# Side-chain edits in a minibinder against an Asgard RNA methyltransferase

A binder at this site had to cover a largely helical surface where nonpolar side chains lay among charged and polar ones. Burying a nonpolar group is generally favorable, but taking water away from a charged neighbor is costly unless a new partner replaces it. The target was ribosomal RNA large subunit methyltransferase E from the Asgard group.

Target sequence: MRGDNAMGRPRGGEKQRKKEHYYQAAKRHGYRSRSAYKLRQIAKDQKLLQGVDRVVELCSSPGGWTQVLKEIDSSLQIVAVDLTTMPPLEGVKFIEGDILDEKIIERIETLTGGTVDLVLSDCSPKVTGQWDLDVVRQLSLVEGTISIAHRLLSNKGKVLTKVFQGPGFPEFLKSVRKKFNSVKLIKPDASRKTSAEMYLLAIGPRGRSPHSVS

The starting design was a 63-residue minibinder with three helices: MSNGFSPEPNRHHRRINMAALRELLRMARESGDEAAVEGVRAKMKALREARGHYEFVRYLASY

Folding the sequences together gives this model.
């Protein structure tokens, strides 16, 4: 029996890239971001878009997830939001703004005209290398995403958001479980190399005070 | 005084972020990195002083 204590792991994985590049070249000339493949996998595996008509996509630029949504169901009513503009997509309404700004949230509500079925977020702040800053910026964005989803979703609505394990995550997860009927963590195959990255799928907001309709 | 905007979410955000910062402070102390300790302490102070989550996020964006 031979013990394998080598620190290095095999360096490979380019062969799968060739197959994936070939399929993408045959289908289109590229998604706007590589994270599009993660949404495609999750949407298929979780049947994410079943019964979904109205979608809010947070942190949408440059629009890779938005392209996937329209590819899967061109009839989706999408409101996309980001601090950074993105090239337009046919049939998608875009808001340039800070998702944590109440005025931006009110604009989302106006454009959607009611509750929504799905809130999506692939928010990831630019990594600075200051890990304390990076951790709390990531938490702040996912906390904001959950707050927006809890406010905007129908009683059967869903939120899918990128999350990262690390300091503060257990307390965050506990908070989400109080706010939704069902919560699960998803690690798509495409993101295995980024071991801290996961997605959180929460379904059925609960414990809401009725939002004032004046 | 306080604006009265959804104070409940602000308390949740503060609790979550303070839990993260306390863990980060412990790790920075164990590493002996005084600059990291000071950086974490500054963020803890900013979190305590912020009137809500939005102010804390704006602070983080100033970096």
């Amino acid at each position: 029996m031979r013990g394998d204590n080598a620190m290095g792991r095999p360096r490979g994985g380019e062969k799968q890239r060739k197959k994936e590049h070939y399929y993408q070249a045959a289908k289109r000339h590229g998604y706007r971001s590589r994270s599009a493949y993660k949404l495609r996998q999750i949407a298929k595996d979780q049947k994410l878009l079943q019964g979904v008509d109205r979608v809010v996509e947070l942190c949408s630029s440059p629009g890779g997830w938005t392209q996937v949504l329209k590819e899967i169901d061109s009839s989706l009513q999408i409101v996309a939001v980001d601090l950074t503009t993105m090239p337009p997509l046919e049939g998608v309404k875009f808001i340039e703004g800070d998702i944590l700004d109440e005025k931006i949230i009110e604009r989302i509500e106006t454009l959607t005209g009611g509750t929504v079925d799905l809130v999506l977020s692939d928010c990831s702040p630019k990594v600075t290398g200051q890990w304390d800053l990076d951790v709390v910026r990531q938490l702040s964005l996912v906390e904001g995403t959950i707050s927006i989803a809890h406010r905007l979703l129908s009683n059967k609505g869903k939120v899918l958001t990128k999350v990262f394990q690390g300091p503060g995550f257990p307390e965050f997860l506990k908070s989400v479980r109080k706010k939704f009927n069902s919560v699960k963590l998803i690690k798509p195959d495409a993101s295995r190399k980024t071991s801290a990255e996961m997605y959180l799928l929460a379904i059925g907001p609960r414990g809401r005070s009725p939002h004032s309709v004046s | 005084m306080s604006n009265g905007f959804s104070p409940e979410p602000n308390r949740h955000h503060r609790r979550i972020n303070m839990a993260a910062l306390r863990e980060l402070l412990r790790m920075a102390r164990e590493s002996g990195d005084e600059a990291a300790v000071e950086g974490v302490r500054a963020k803890m102070k900013a979190l305590r002083e912020a009137r809500g989550h939005y102010e804390f996020v704006r602070y983080l964006a100033s970096y």

All structures and outcomes reported here came from computed predictions of the interface, and none was measured. Each mutant carried one edit to the binder and was compared with the running best.

## 1. Lys43 to Met

Predicted affinity rose sharply when Lys43 in helix 2 became Met. The lysine had formed a salt bridge with target Asp132 and touched Leu133. Methionine gave up the bridge but kept both neighbors and reached target Val136, while binder Phe56 and Val57 gained contacts with target Val136 and Ser140, respectively. Better nonpolar packing probably outweighed the lost ion pair, and the edit was carried forward.

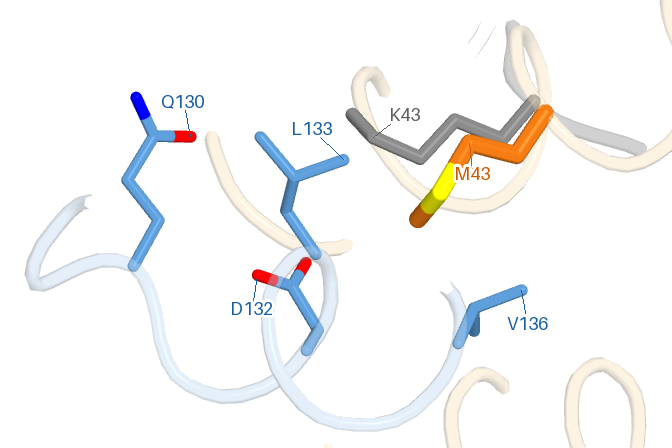
Lys43 to Met, with the old side chain in gray, the new one in orange and target Gln130, Asp132, Leu133 and Val136 in blue. The close-ups each come from a single predicted structure, whose polar contacts are dashed; the text follows the consensus of the predictions, so the two can differ.

## 2. Asn17 to His

Asn17 to His, in helix 1, was predicted to be strongly deleterious. Asparagine had only grazed target Leu139, Ser140 and Glu143, whereas histidine pressed against them and hydrogen-bonded to Ser140. Elsewhere, binder Tyr54 gained contact with target Asp101, but binder His13 lost its hydrogen bond to target Ser147. The ring may have been too bulky to fit without disturbing its neighbors. Asn17 stayed.

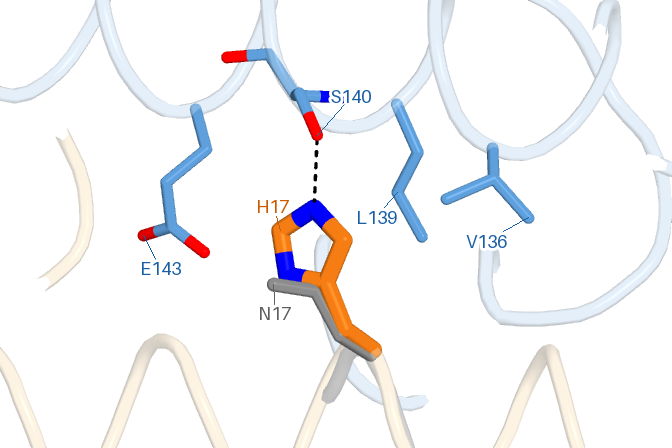
Asn17 to His beside target Val136, Leu139, Ser140 and Glu143.

## 3. Gly39 to Arg

Changing Gly39 to Arg in helix 2 raised predicted affinity. Glycine had made no lasting contact, but arginine reached far enough to hydrogen-bond to target Gln130 and form a salt bridge with target Asp132, which binder Met43 no longer touched. The gain plausibly came from giving that carboxylate a positive partner again. This mutant became the running best.

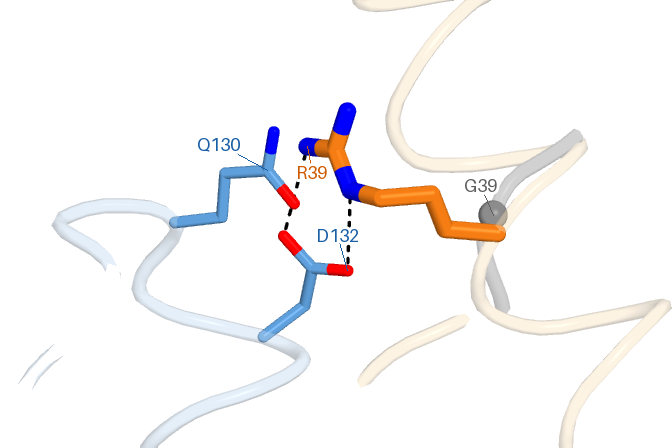
Gly39 to Arg with target Gln130 and Asp132.

## 4. Ala36 to His

With Ala36 to His, also in helix 2, predicted affinity fell. Both side chains merely brushed target Asp132, and binder Leu24 lost contact with target Val135. The larger residue may have shifted nearby packing, although its own contacts did not explain the decline. Alanine was retained.

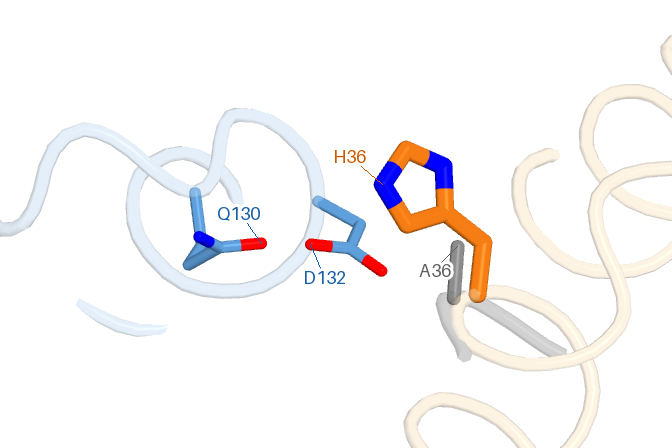
Ala36 to His near target Gln130 and Asp132.

## 5. Ile16 to Lys

Ile16 to Lys, in helix 1, caused a large fall in predicted affinity. Isoleucine had nestled among target Leu139, Glu143, Glu171 and Phe172. Of these, lysine kept only Glu143, and although it hydrogen-bonded to target Ser175, its charge lay close to target Lys179. Binder His13 also lost its hydrogen bond to target Glu143, and binder Ala20 left target Pro167. Lost hydrophobic burial and charge repulsion probably both contributed, and the edit was dropped.

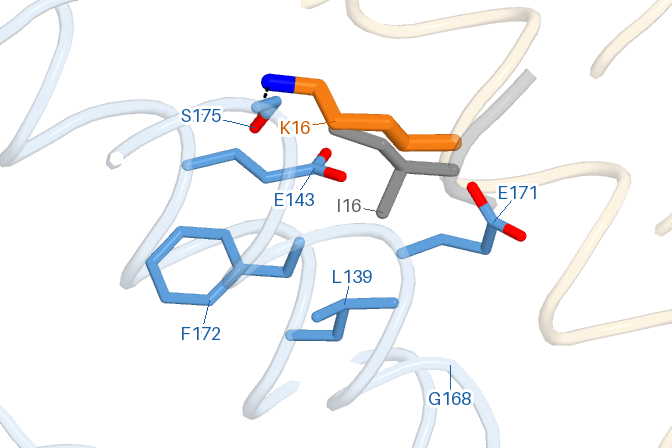
Ile16 to Lys among target Leu139, Glu143, Glu171, Phe172 and Ser175.

## 6. Glu23 to Gln

The helix 1 edit Glu23 to Gln was predicted to be neutral. The acid and the similarly sized amide both rested against target Pro167, suggesting that this contact did not need a charge. The running best kept Glu23.

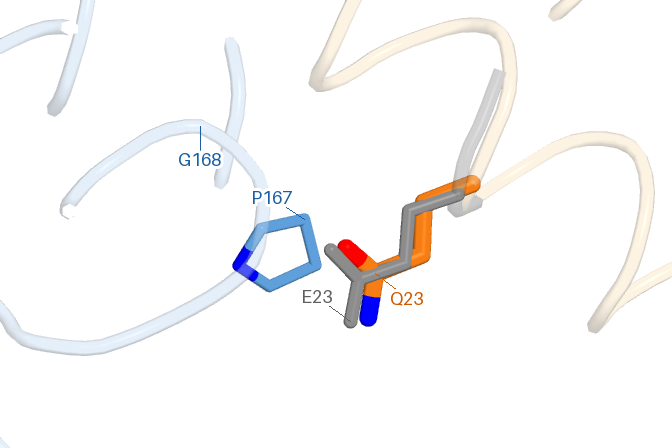
Glu23 to Gln beside target Pro167 and Gly168.

## 7. Pro9 to Asp

Pro9 to Asp, early in helix 1, was predicted to be beneficial. Proline had lacked a consistent partner, whereas aspartate formed a salt bridge with target Lys179. Binder Phe5 also settled against target Gly144 and Ser147, and the hydrogen bond from binder His13 to target Glu143 moved from side chain to backbone. The new ion pair may have helped anchor this end of the binder. Asp9 was carried forward.

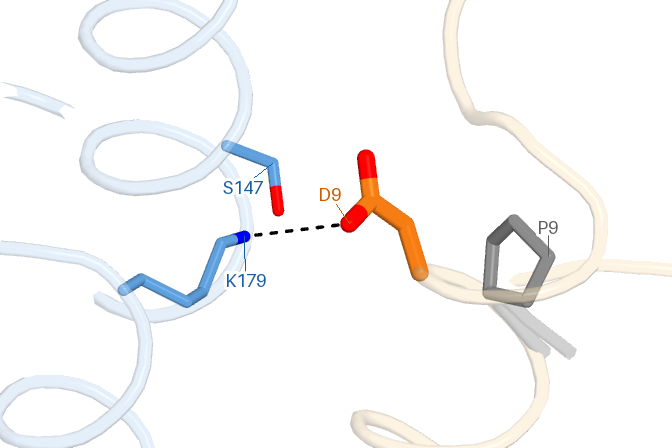
Pro9 to Asp with target Ser147 and Lys179.

## 8. Gly4 to Arg

Predicted affinity was essentially unchanged by Gly4 to Arg in the N-terminal loop. The glycine backbone had hydrogen-bonded to target Glu102. Arginine instead bonded to the backbone of target Leu100 and lay against Glu102 and Ile105, but it also approached target Arg151. Repulsion or the cost of ordering a long side chain may have offset the added contact. Gly4 remained.

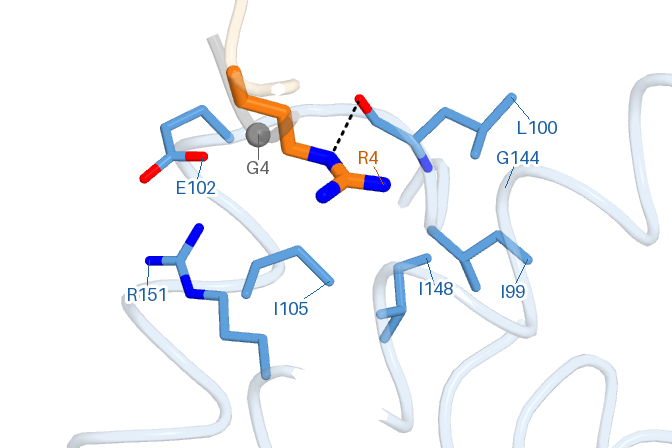
Gly4 to Arg near target Leu100, Glu102, Ile105 and Arg151.

## 9. Leu24 to Lys

When Leu24 in helix 1 became Lys, predicted affinity fell steeply. Leucine had covered target Trp131, Asp132, Val135 and Pro167. Lysine lost Trp131 and Val135 and formed no salt bridge with Asp132, while binder Met43 parted from target Val136. This mostly nonpolar patch appeared poorly suited to a charged group, and leucine was kept.

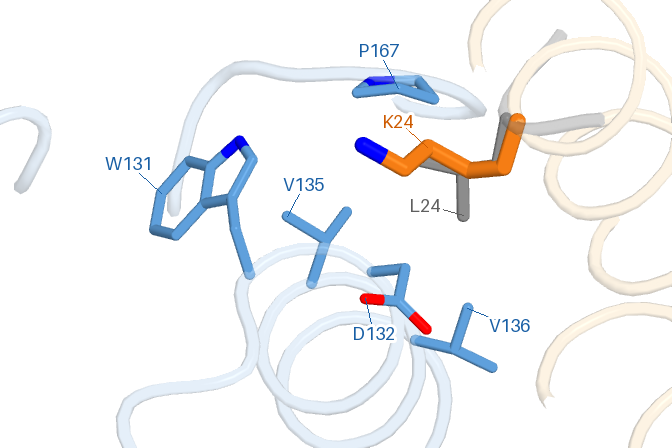
Leu24 to Lys among target Trp131, Asp132, Val135, Val136 and Pro167.

## 10. Tyr54 to Arg

Tyr54 to Arg, in helix 3, left predicted affinity about level. Tyrosine had hydrogen-bonded to target Asp98 and lain across Asp98, Leu100 and Asp101. Arginine kept the latter pair and formed a salt bridge with Asp101, while binder Leu60 lost its backbone hydrogen bond to target Arg137. The polar gains and losses seemed to balance, and the edit was not adopted.

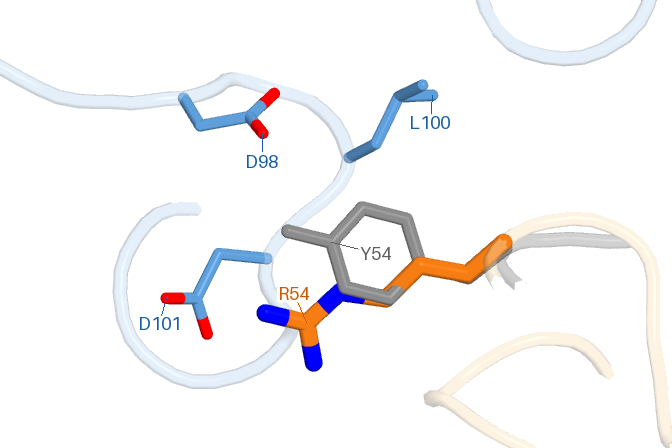
Tyr54 to Arg with target Asp98, Leu100 and Asp101.

## 11. Arg39 to Tyr

A large drop in predicted affinity followed Arg39 to Tyr in helix 2. The ring touched target Gln130 and Leu133 but could not replace arginine's salt bridge to Asp132, and binder Leu24 lost target Val135. Since arginine outperformed both glycine and tyrosine, its charge probably mattered more than its bulk. Arg39 stayed.

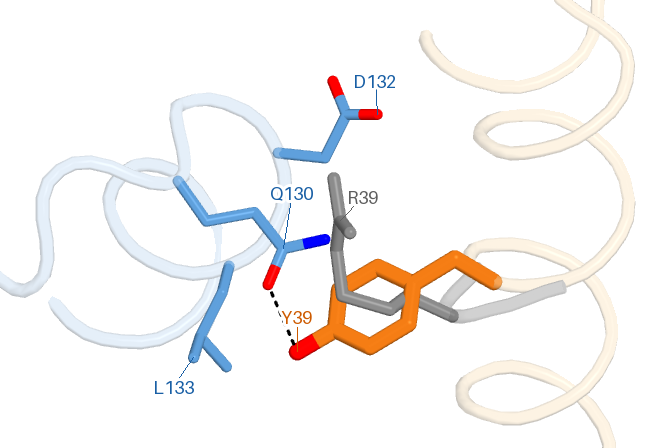
Arg39 to Tyr beside target Gln130, Asp132 and Leu133.

## 12. His13 to Arg

In helix 1, His13 to Arg was predicted to be highly deleterious. Arginine preserved the contact with target Glu143 and the hydrogen bond to Ser147, but lost the bond to the Glu143 backbone and made no salt bridge in return. Binder Phe5 also lost target Gly144, and binder Tyr54 lost its bond to target Asp98. The compact ring apparently offered a geometry that the longer side chain could not match, and histidine was retained.

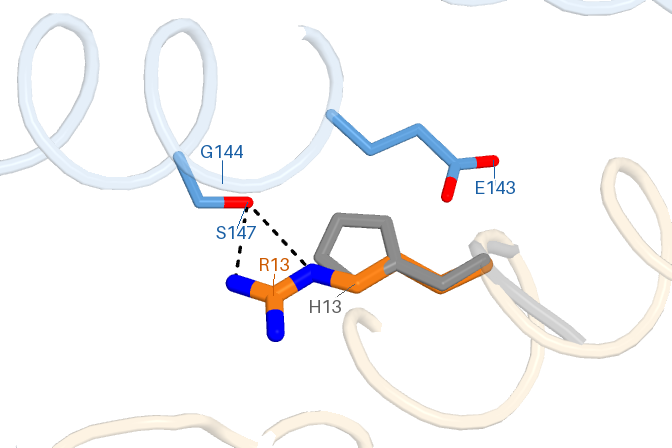
His13 to Arg with target Glu143, Gly144 and Ser147.

## 13. Tyr54 to His

Tyr54 to His was predicted to have little effect. The smaller ring kept target Leu100 but lost Asp98 and Asp101, while binder Arg58, a turn further along helix 3, formed a salt bridge with target Asp98. As with arginine at position 54, an alternative polar contact may have compensated. The running best was unchanged.

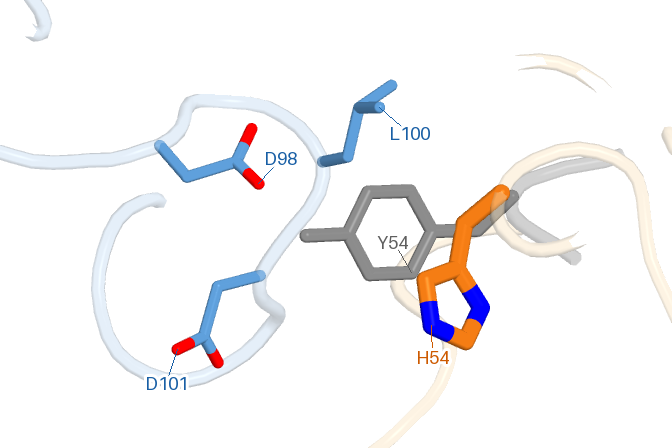
Tyr54 to His near target Asp98, Leu100 and Asp101.

## 14. Gly4 to Asn

Predicted affinity held steady with Gly4 to Asn. The loop traded its backbone hydrogen bond to target Glu102 for a bond to the backbone of target Leu100, while still touching Glu102. Binder Tyr54 lost contact with target Asp101. Together with the arginine mutant, this suggested that the loop had several comparable ways to meet the target. Glycine was kept.

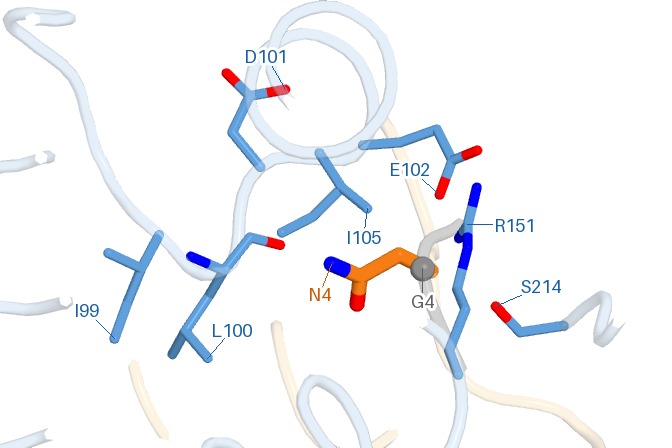
Gly4 to Asn with target Leu100, Asp101, Glu102 and Ile105.

## 15. His53 to Glu

His53 to Glu, in helix 3, was predicted to be deleterious. Histidine had leaned on target Ser140 and Glu143 and hydrogen-bonded to the Ser140 backbone. Glutamate still bonded to that serine but placed a negative charge beside target Glu143, a likely source of repulsion. Binder Tyr54 also lost its bond to target Asp98. The edit was discarded.

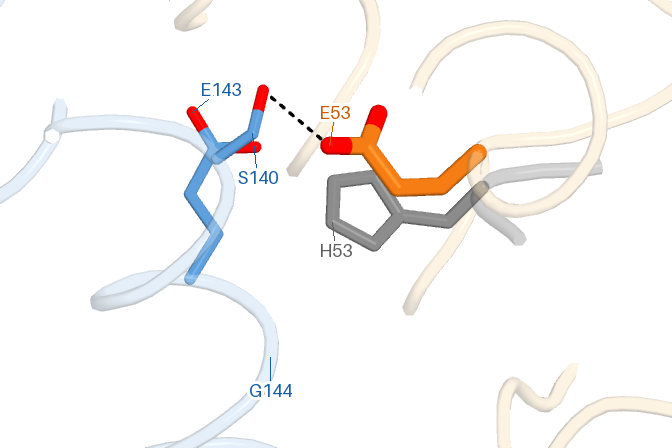
His53 to Glu beside target Ser140, Glu143 and Gly144.

## 16. Leu60 to Glu

Predicted affinity fell sharply on changing Leu60 to Glu in helix 3. The packing and backbone hydrogen bond with target Arg137 survived, but contact with target Val136 disappeared, and no salt bridge formed. Losing nonpolar cover over the valine was the likely cost, and Leu60 remained.

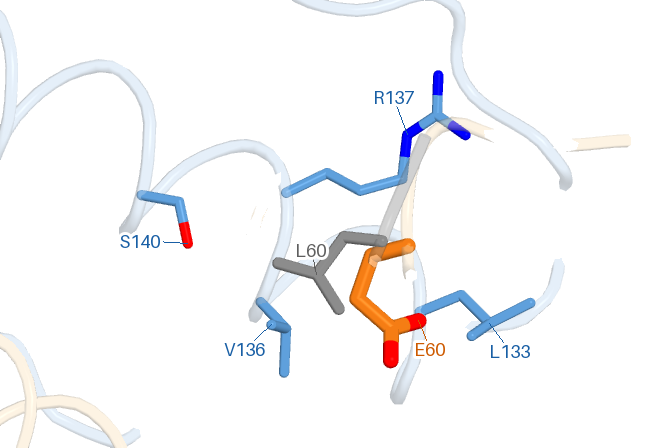
Leu60 to Glu among target Leu133, Val136, Arg137 and Ser140.

## 17. Glu23 to Gln

Glu23 to Gln, now made in a binder carrying Asp9, was predicted to be strongly deleterious. The binder sat differently on the target, with residue 23 meeting target Val136 instead of Pro167. Because the same edit had earlier been neutral, the fall may have reflected this repositioning, which the local contacts did not explain. Glu23 was again retained.

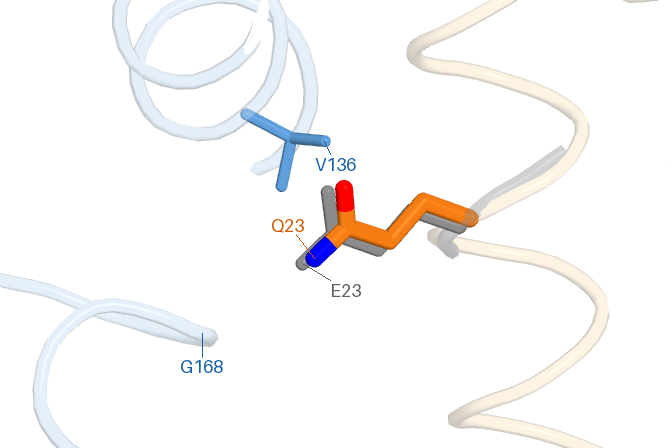
Glu23 to Gln with target Val136 and Gly168, the old binder superimposed on the new pose.

## 18. Leu60 to Trp

Leu60 to Trp greatly lowered predicted affinity. The indole touched target Leu133, abandoning leucine's contacts with Val136 and Arg137, including the backbone hydrogen bond. Binder His13 also lost its bond to the backbone of target Glu143. Alongside the glutamate mutant, this suggested that covering target Val136 required suitable size as well as nonpolar character. Leucine stayed.

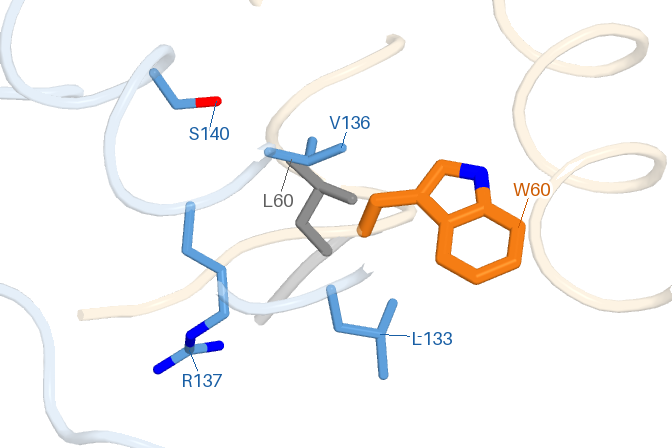
Leu60 to Trp with target Leu133, Val136, Arg137 and Ser140.

## The best design

The best design overall was mutant 7, which combined Lys43 to Met, Gly39 to Arg and Pro9 to Asp. Its interface was modelled with confidence, and its predicted affinity was far above that of the start.

Final sequence: MSNGFSPEDNRHHRRINMAALRELLRMARESGDEAAVERVRAMMKALREARGHYEFVRYLASY

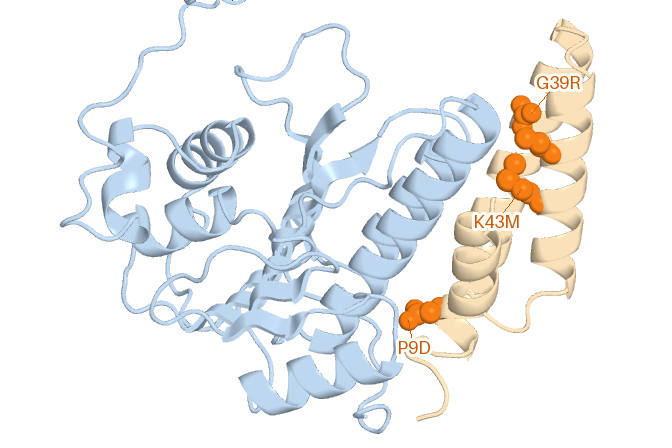
The final complex, with the target in pale blue, the binder in pale orange and the edited side chains Asp9, Arg39 and Met43 as orange spheres.

## What the target wants from a binder

The predictions favored medium-sized nonpolar side chains at the heart of the interface: binder Ile16 against target Leu139 and Phe172, binder Leu24 against target Trp131 and Val135, and binder Met43 and Leu60 around target Val136. A charged residue fared far worse at each of these positions, as did tryptophan at 60.

Around that core, they favored complementary charges, with binder Arg39 facing target Asp132 and binder Asp9 facing target Lys179. Near target Ser140, Glu143 and Ser147, they preferred the binder's compact polar residues His13, Asn17 and His53. Binder positions 4 and 54 tolerated the alternatives tried, whereas glutamine at 23 was unreliable.

The predictions argued against enlarging binder residues 13, 17 or 36, placing like charges near target Glu143 or Lys179, and giving up nonpolar packing merely because an opposite charge lay nearby.